The target is a phage transcriptional regulator from Pasteurellaceae, or possibly one domain of it: MEHIPSIETNQPQTMATPPKQLLNVQDVRTVTGLSVTTIYKLVKDGAFPQPKKCGRSTRWRLADIQAYINS

The starting antibody Fv, with heavy (HC) and light (LC) chains each numbered sequentially: VH: EVQLVQSGAEVKKPGSSVKVSCKASGYTFTIGFMHWVRQAPGQGLEWIGEISPRHGEANYNQKFKDRATLTVDKSTSTAYMELSSLRSEDTAVYYCARYPIPVLSPDSTGIWGQGTLVTVSS VL: DIQMTQSPSSVSASVGDRVTITCKASQGIDDYLAWYQQKPGKSPKLLIYAGHILQSGVPSRFSDSGSGTDFTLTISSLQPEDFATYFCQQSYGNVYTFGGGTKVEIK

In silico complex, binder last:
């Protein structure tokens, strides 16, 4: 049975591939079920975890997104 | 086990509507998206759209936006695809599908329903 | 919409052959490309998810490569169960699109 891993504080170590810790907007969309347009609107309105810029890329911390979906 | 079980085959007249159901089990229905894809006989795959069961928000392939409606019933973990104003070229097998969410679960897998044949004929 | 041009449309091959299938996207899609296998009368089966993620239970003879616009699925040593139709799908845009498919047939 498939389950969603719990990542509260620093994540428990996974056995295979470490979880991706910085998510791009597509990763965020697939986790939250929000459209890309809605994500950026909510960021602008202060109703979504704020991303950081990594060069030209926009990234979210996995922990912040997990906290958002659990709220 | 993760399963997507779809409603049975349908025969429809042109101009009518069809509503296909997809009952999910074995995972948290409100995580991720439910996708809908169709395949005409002997043809390739065509994405109709996706719906978030958590939010009820749907995104559609522009081709279908005026005729397709995706909905969910969270209480029964069931997704629905309705296609209106049917034409003969809408004859196809319609699939629901769940895509993996590797960032949440490295072991997540993609699962497709068994398909629902919709035949549109006079 | 992002167009996916898949080639070849069919290939005749023998057991043990190396088979290569390509998909070209009409614009950059990063690594957001998936590969599916479909046998007659069956639902598509996901082989490789976006980000080069081989799905559980898929044999290691299946691999993919590419980013941006040009992508390749390789079957390193074709087996009898691999005769099927293969599709790519991009998940970068708001509208997901599939390639036209490649039928791998026994020679």
């Amino acid at each position: 049975m498939e389950h969603i891993p719990s990542i509260e504080t620093n994540q428990p170590q996974t056995m295979a591939t470490p979880p991706k810790q910085l998510l791009n907007v597509q990763d965020v969309r697939t986790v939250t079920g929000l459209s890309v347009t809605t994500i950026y609107k909510l960021v602008k309105d202060g109703a979504f975890p704020q991303p950081k810029k990594c060069g030209r890329s926009t990234r979210w911390r996995l922990a912040d997104i997990q906290a958002y979906i659990n709220s | 086990e993760v399963q997507l079980v779809q409603s049975g085959a349908e025969v429809k007249k042109p101009g009518s509507s069809v509503k296909v159901s997809c009952k999910a089990s074995g995972y948290t229905f409100t995580i991720g998206f439910m996708h809908w894809v169709r395949q005409a006989p002997g043809q390739g795959l065509e994405w109709i759209g996706e719906i978030s069961p958590r939010h009820g928000e749907a995104n559609y392939n522009q081709k279908f936006k005026d005729r397709a409606t995706l909905t969910v019933d969270k209480s029964t973990s069931t997704a629905y695809m309705e296609l209106s104003s049917l034409r003969s070229e809408d004859t196809a097998v319609y699939y629901c599908a769940r895509y993996p969410i590797p960032v949440l679960s490295p072991d997540s897998t993609g699962i497709w329903g068994q398909g629902t044949l919709v035949t549109v004929s006079s | 919409d992002i167009q996916m041009t898949q080639s070849p449309s069919s290939v005749s091959a023998s057991v043990g052959d190396r088979v290569t299938i390509t998909c070209k996207a009409s614009q950059g899609i990063d690594d957001y490309l998936a590969w599916y296998q479909q046998k007659p009368g069956k639902s598509p089966k996901l082989l490789i998810y976006a980000g080069h993620i081989l799905q559980s239970g898929v044999p290691s003879r299946f691999s993919d490569s590419g980013s941006g616009t040009d992508f390749t699925l390789t079957i390193s040593s074709l087996q009898p169960e691999d005769f099927a139709t293969y599709f790519c799908q991009q998940s970068y845009g708001n509208v997901y699109t599939f390639g036209g498919g490649t039928k791998v047939e026994i020679k």

All structures and binding effects here are computed predictions, not laboratory measurements.

The first mutant puts valine in place of HC Gly32, tyrosine in place of HC Val103 and alanine in place of HC Ser108. In the starting design, the initial reference, the glycine grazes target Thr30 and Val31, HC Val103 rests on target Leu23 and Asp27, and the serine has no steady partner. The predicted grip on the target loosens. No reliable pose emerges, so crowding by the larger side chains is only a guess.

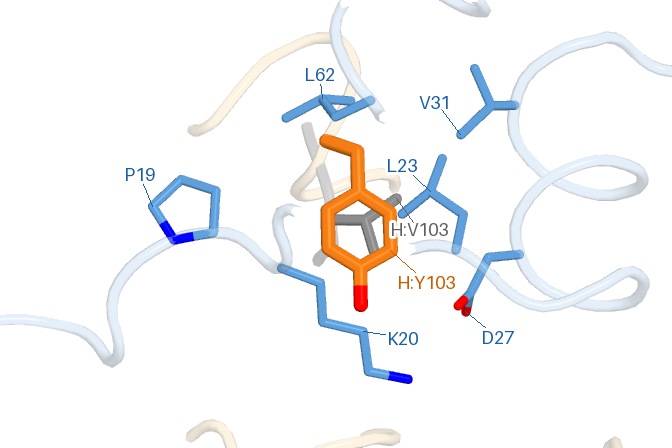
Tyrosine in place of HC Val103 near target Leu23, Asp27 and Val31, with the old side chain gray, the new one orange and target residues blue. Throughout, dashed lines are the polar contacts of just the one model drawn; the discussion ignores those that don't recur across predictions.

Next, tyrosine goes in place of both HC Phe33, which lies against target Arg29 and Gly33, and HC His55, which meets target Leu34. The predicted effect is unfavorable for binding. The complex cannot be placed with confidence, and neither tyrosine can be blamed separately.

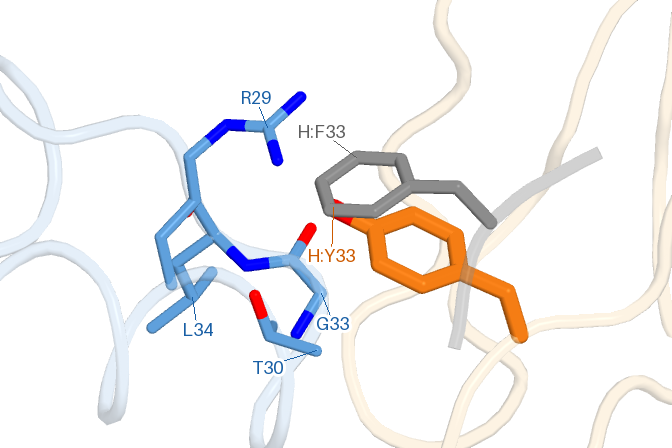
Tyrosine in place of HC Phe33, beside target Arg29 and Gly33.

Glutamate goes in place of HC Phe33, glutamine in place of HC Ile101 and asparagine in place of LC Tyr92. The old residues contact target Arg29 and Gly33, Val31, and Gln26, respectively. With these swaps, the modelled association seems to deteriorate. The pose is uncertain, though a polar glutamine may suit target Val31 poorly.

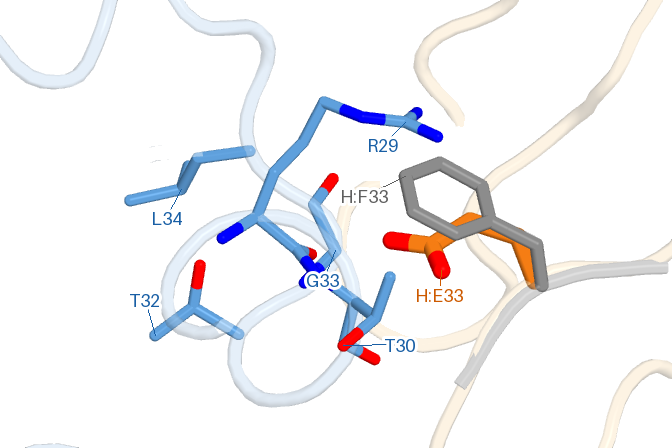
Glutamate in place of HC Phe33, laid onto the reference pose near target Arg29.

This mutant has leucine in place of HC Ser52, isoleucine in place of HC His55, lysine in place of LC Tyr32 and aspartate in place of LC Tyr96. The histidine touches target Leu34, while the other three hydrogen-bond to target Gly33, Asn24 and Arg29, in that order. Scoring suggests poorer predicted binding. No dependable structure results, but losing those hydrogen bonds is a plausible cost.

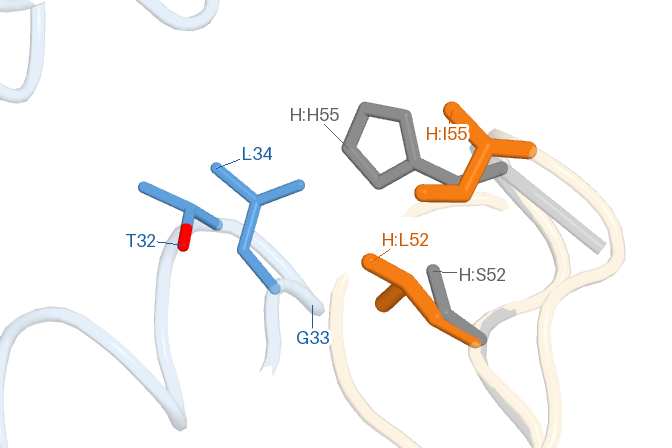
Leucine in place of HC Ser52 and isoleucine in place of HC His55, laid onto the reference pose by target Gly33 and Leu34.

Asparagine goes in place of both HC His55 and HC Glu57, isoleucine in place of HC Leu104 and alanine in place of LC Ser91. On the target, the histidine meets Leu34, the glutamate bonds to Thr38, the leucine covers Ile4, Val31, Gln66 and Ile69, and the serine brushes Gln26. The swaps produce roughly equivalent predicted binding, and the reference stays. In a shifted pose, both asparagines bond to the backbone of target Gly33, and HC Ile104 meets target Val31, Leu62 and Gln66. HC Ser52 loses its hydrogen bond, so gains and losses may cancel.

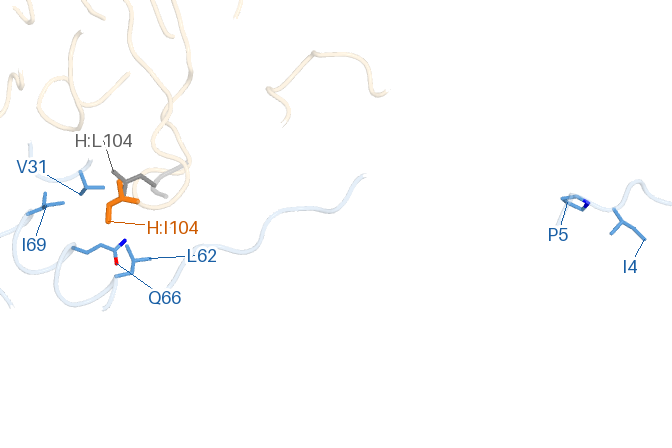
Isoleucine in place of HC Leu104, among target Val31, Leu62 and Gln66.

Glutamine goes in place of HC Ser52, threonine in place of HC His55, and leucine in place of both HC Val103 and HC Pro106. The first three contact target Gly33, Leu34, and Leu23 with Asp27, respectively; the proline has no regular partner. The predicted grip loosens. Without a trustworthy pose, the cause stays open.

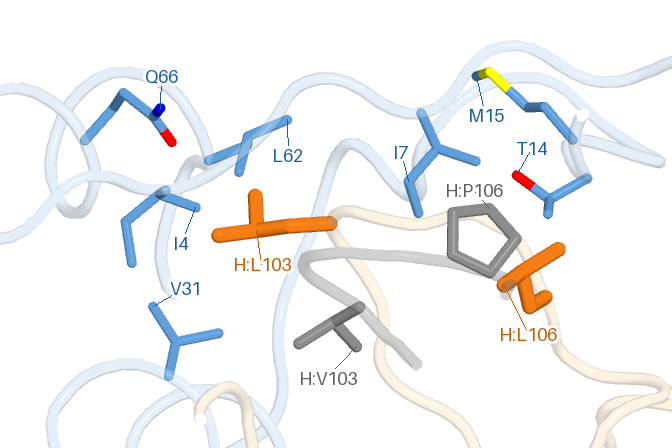
Leucine in place of HC Val103 and HC Pro106, near target Met15, Val31 and Leu62.

Phenylalanine goes in place of HC His55, the neighbor of target Leu34, and aspartate in place of LC Asn94, which holds no lasting contact. The predicted effect is favorable for binding, and this mutant becomes the reference. The pose shifts: LC Asp94 forms a salt bridge with target Arg29, lies against target Ser35 and Val36, and bonds to the latter's backbone. HC Phe55 covers target Gly33 and Leu34, while contacts with target Ile4 disappear. Both the charge pairing and the nonpolar ring may help, though their shares cannot be separated.

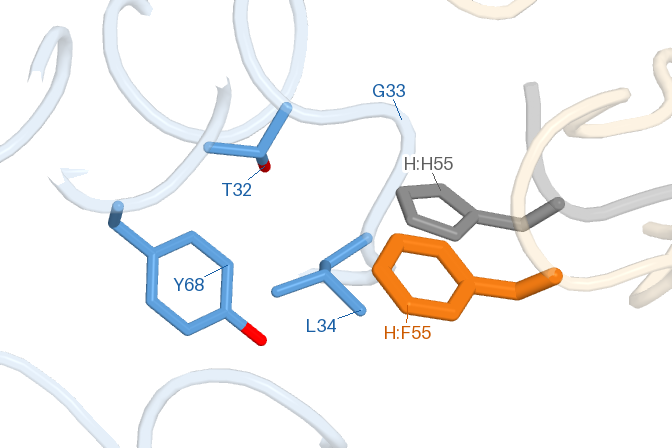
Phenylalanine in place of HC His55, beside target Gly33, Leu34 and Tyr68.

Isoleucine goes in place of HC Arg54, which touches target Ile69 and bonds to its backbone, and valine in place of HC Leu104, now resting on target Val31. With this pair, the modelled association seems to deteriorate. No clear pose is found. Isoleucine cannot make arginine's side-chain hydrogen bond, and valine has less reach than leucine; either could matter.

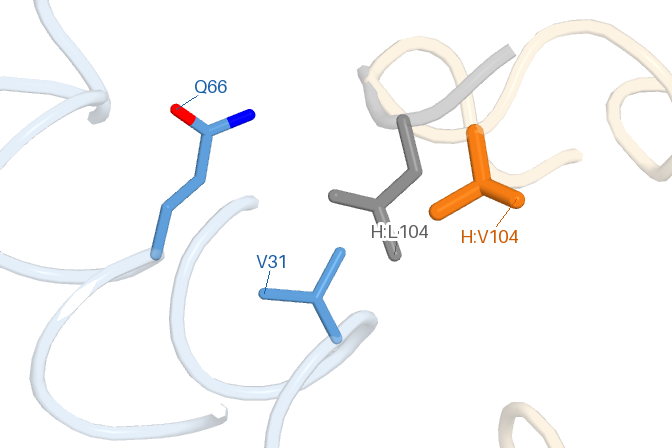
Valine in place of HC Leu104, near target Val31 and Gln66.

Threonine goes in place of HC Ala58 and LC Val95, and aspartate in place of HC Gly110 and LC Tyr92. The tyrosine skims target Gln26, and the others have no steady contact. Scoring suggests essentially unchanged predicted binding, so the swaps are dropped. The new residues engage the target no further, and the shifted pose trades contacts elsewhere, apparently evenly.

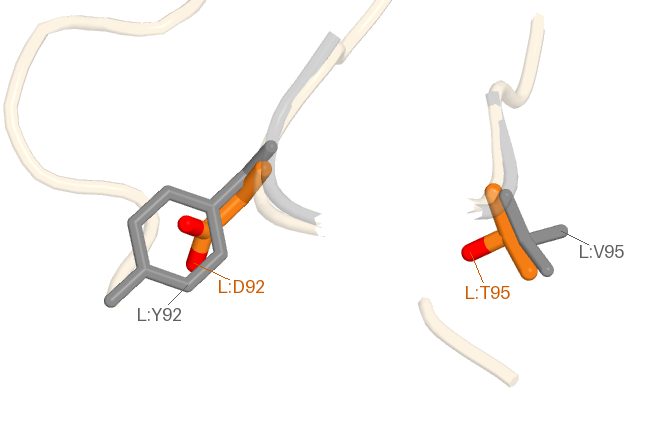
Aspartate in place of LC Tyr92 and threonine in place of LC Val95, with the old binder laid onto the new pose.

Glutamate goes in place of HC Phe33, tyrosine in place of HC Leu104 and phenylalanine in place of LC Tyr92. The outgoing residues touch target Arg29 and Gly33, Val31, and, faintly, Gln26. These swaps produce tighter predicted binding than the reference and are carried forward. As the pose adjusts, HC Glu33 forms a salt bridge with target Arg29, HC Tyr104 spans target Val31 and Gln66, and the LC Phe92 backbone bonds to target Gln26. Another acid at the arginine plausibly helps, and the earlier setback with this glutamate may reflect its different companions.

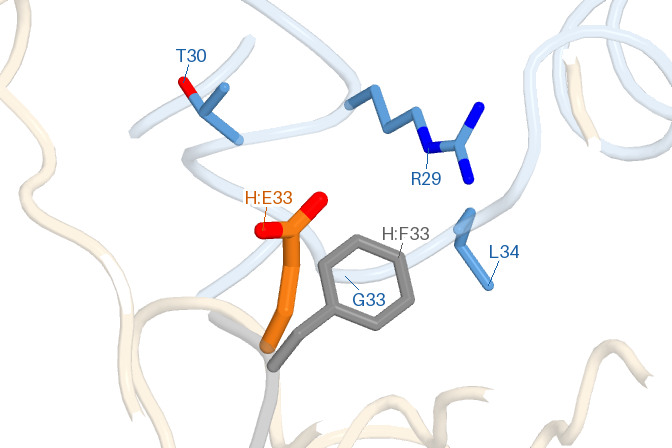
Glutamate in place of HC Phe33, beside target Arg29, Thr30 and Gly33.

Phenylalanine goes in place of HC Glu33, valine in place of both HC Ile101 and HC Pro102, and tyrosine in place of LC Phe92. On the target, the glutamate pairs with Arg29, the isoleucine covers Thr30 and Val31, and LC Phe92 bonds to Gln26; the proline has no stable contact. The predicted grip loosens sharply. HC Phe33 keeps the glutamate's neighbors but cannot form its salt bridge, and HC Val101 only grazes target Thr30. Lost charge pairing and thinner packing probably both contribute.

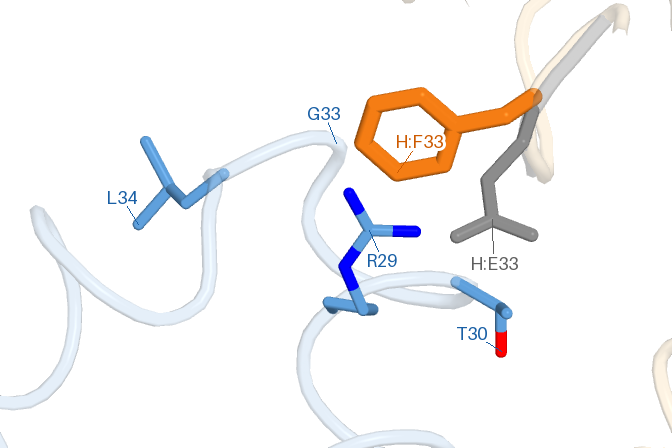
Phenylalanine in place of HC Glu33 near target Arg29, with the old binder laid onto the new pose.

Glutamine goes in place of HC Glu33, aspartate in place of HC Ser52, threonine in place of HC Asn59 and tyrosine in place of LC Asp94. Both outgoing acids pair with target Arg29, the serine bonds to the target Thr32 backbone, and the asparagine touches target Ser35. The predicted effect is strongly unfavorable for binding. The pose is unresolved, but removing charge around the arginine is a likely cause.

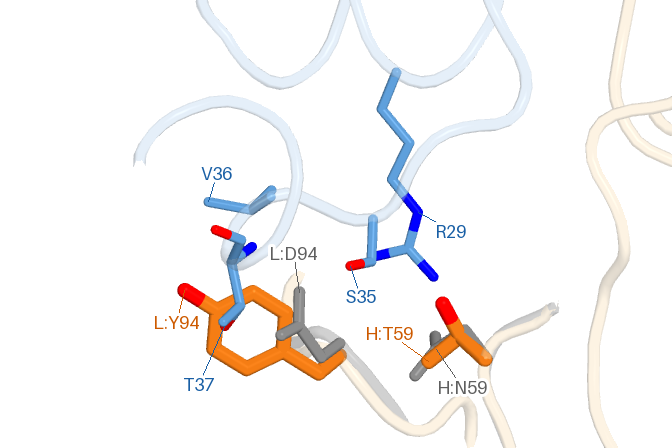
Tyrosine in place of LC Asp94 and threonine in place of HC Asn59, laid onto the reference pose near target Arg29 and Ser35.

Threonine goes in place of HC Ile101, histidine in place of LC Ser91, glutamine in place of LC Phe92 and glutamate in place of LC Gly93. The isoleucine sits on target Thr30 and Val31, the serine and phenylalanine adjoin target Gln26, and the glycine backbone bonds to target Arg29. With these swaps, the modelled association seems to deteriorate. The new LC residues all bond to target Gln26 through their backbones, but HC Thr101 holds no steady contact. Those bonds may not repay the lost nonpolar packing.

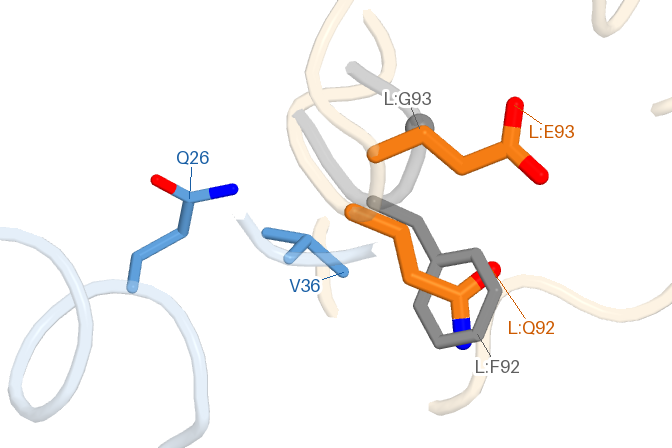
Glutamine in place of LC Phe92 and glutamate in place of LC Gly93 near target Gln26 and Val36, with the old binder laid onto the new pose.

Threonine goes in place of HC Ala58 and alanine in place of HC Gly110, neither of which consistently touches the target. Scoring suggests far poorer predicted binding. The new residues make no steady contact either, yet the pose moves and HC Glu33 loses its salt bridge to target Arg29. The contacts do not explain that movement.

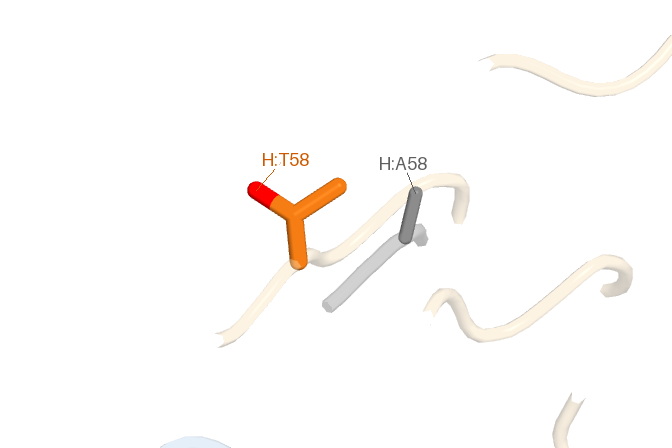
Threonine in place of HC Ala58, with no target residue close enough to draw.

Lysine goes in place of HC Arg54, proline in place of HC Ile101 and histidine in place of HC Tyr104. On the target, the arginine bonds to the backbones of Ile69 and Ser71, the isoleucine covers Thr30 and Val31, and the tyrosine meets Val31 and Gln66. Against the reference, this produces much looser predicted binding. No credible pose remains; disturbing both contacts with target Val31 at once may be costly.

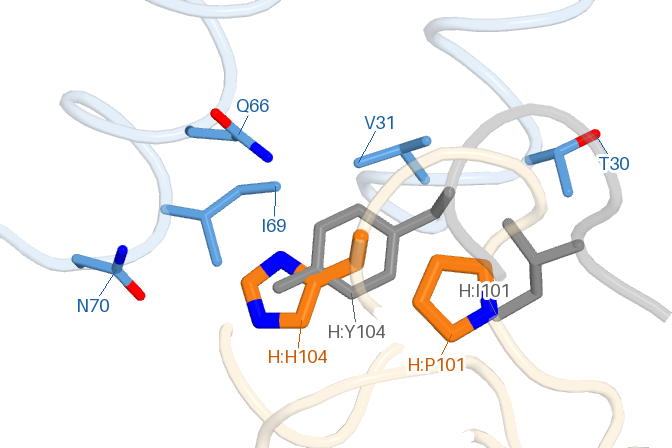
Histidine in place of HC Tyr104 and proline in place of HC Ile101, near target Thr30, Val31 and Gln66.

Alanine goes in place of LC Gly93 and serine in place of LC Asp94. Both old backbones bond to target Arg29, and the aspartate adds its salt bridge and hydrogen bonds to target Val36 and Thr37. The predicted grip loosens greatly. The geometry is uncertain, but serine lacks the charge, and alanine may restrict a turn that glycine allows.

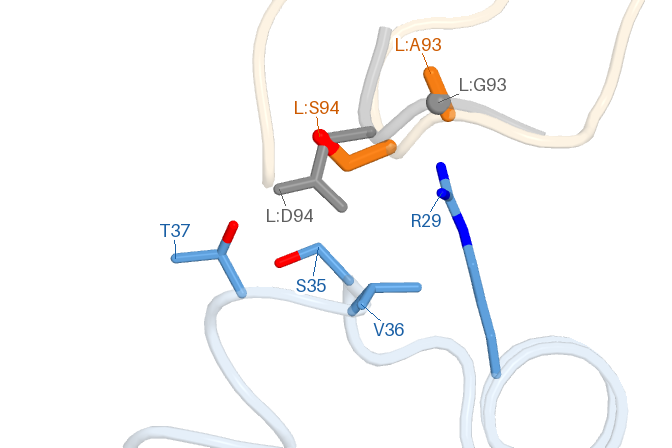
Serine in place of LC Asp94 and alanine in place of LC Gly93, laid onto the reference pose near target Arg29 and Thr37.

Serine goes in place of HC Asp107, aspartate in place of HC Ser108, alanine in place of HC Gly110 and threonine in place of LC Ile53. None has a steady target partner. The predicted effect is favorable for binding, making this the reference. The new residues also lack steady contacts, but HC Pro106 now touches target Thr17. Moving the charge may subtly reshape that loop, although the contacts explain little.

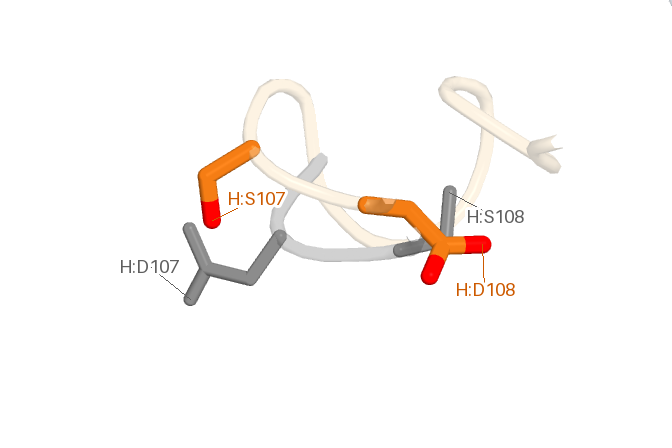
Serine in place of HC Asp107 and aspartate in place of HC Ser108, with the old binder laid onto the new pose.

Leucine goes in place of HC Glu57, threonine in place of both HC Asn59 and HC Pro100, and tyrosine in place of LC Asp94. The HC residues touch target Leu34, Ser35 and, lightly, Thr30, while the aspartate ties together target Arg29, Val36 and Thr37. With these swaps, the modelled association seems to deteriorate severely. No pose is convincing. Every mutant that removes LC Asp94 fares much worse, which implicates that loss, though none isolates it.

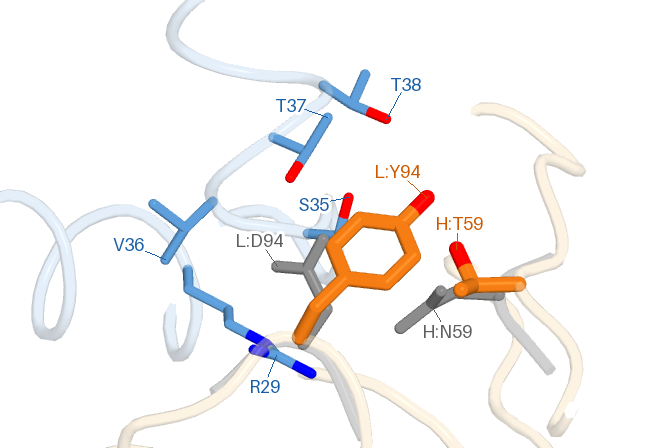
Tyrosine in place of LC Asp94 and threonine in place of HC Asn59, laid onto the reference pose near target Arg29, Ser35 and Thr37.

The best design overall carries HC Glu33, Phe55, Tyr104, Ser107, Asp108 and Ala110, with LC Thr53, Phe92 and Asp94. It is predicted to bind far better than the start, with moderate confidence in its interface.

Its sequence: VH: EVQLVQSGAEVKKPGSSVKVSCKASGYTFTIGEMHWVRQAPGQGLEWIGEISPRFGEANYNQKFKDRATLTVDKSTSTAYMELSSLRSEDTAVYYCARYPIPVYSPSDTAIWGQGTLVTVSS VL: DIQMTQSPSSVSASVGDRVTITCKASQGIDDYLAWYQQKPGKSPKLLIYAGHTLQSGVPSRFSDSGSGTDFTLTISSLQPEDFATYFCQQSFGDVYTFGGGTKVEIK

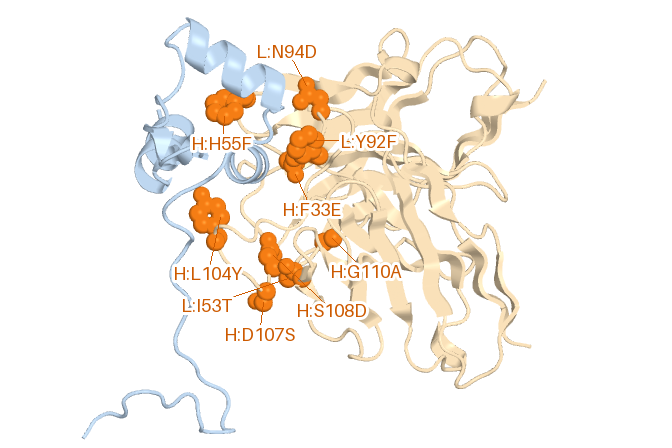
The whole final complex, with the target pale blue, the binder pale orange and side chains that differ from the start as orange spheres.

The predictions favor surrounding target Arg29 with acids at HC 33, HC 50 and LC 94, supported by hydrogen bonds from LC Tyr96 and the LC Gly93 backbone. Aspartate at LC 94 also engages target Val36 and Thr37.

They also favor substantial nonpolar or aromatic side chains on the target's hydrophobic patches: HC Ile101, Val103 and Tyr104 around target Val31, and HC Phe55 against target Leu34, Tyr68 and Ile69. Hydrogen-bonding side chains complete the interface, with HC Ser52 at the target Thr32 backbone, HC Arg54 at the target Ile69 and Ser71 backbones, and LC Tyr32 at target Asn24.

The predictions argue against removing the acids at HC 33 or LC 94, making HC 101 smaller or polar, and replacing HC Ser52 or HC Arg54. These preferences are inferred from grouped swaps, and even positions away from the target can change the modelled pose.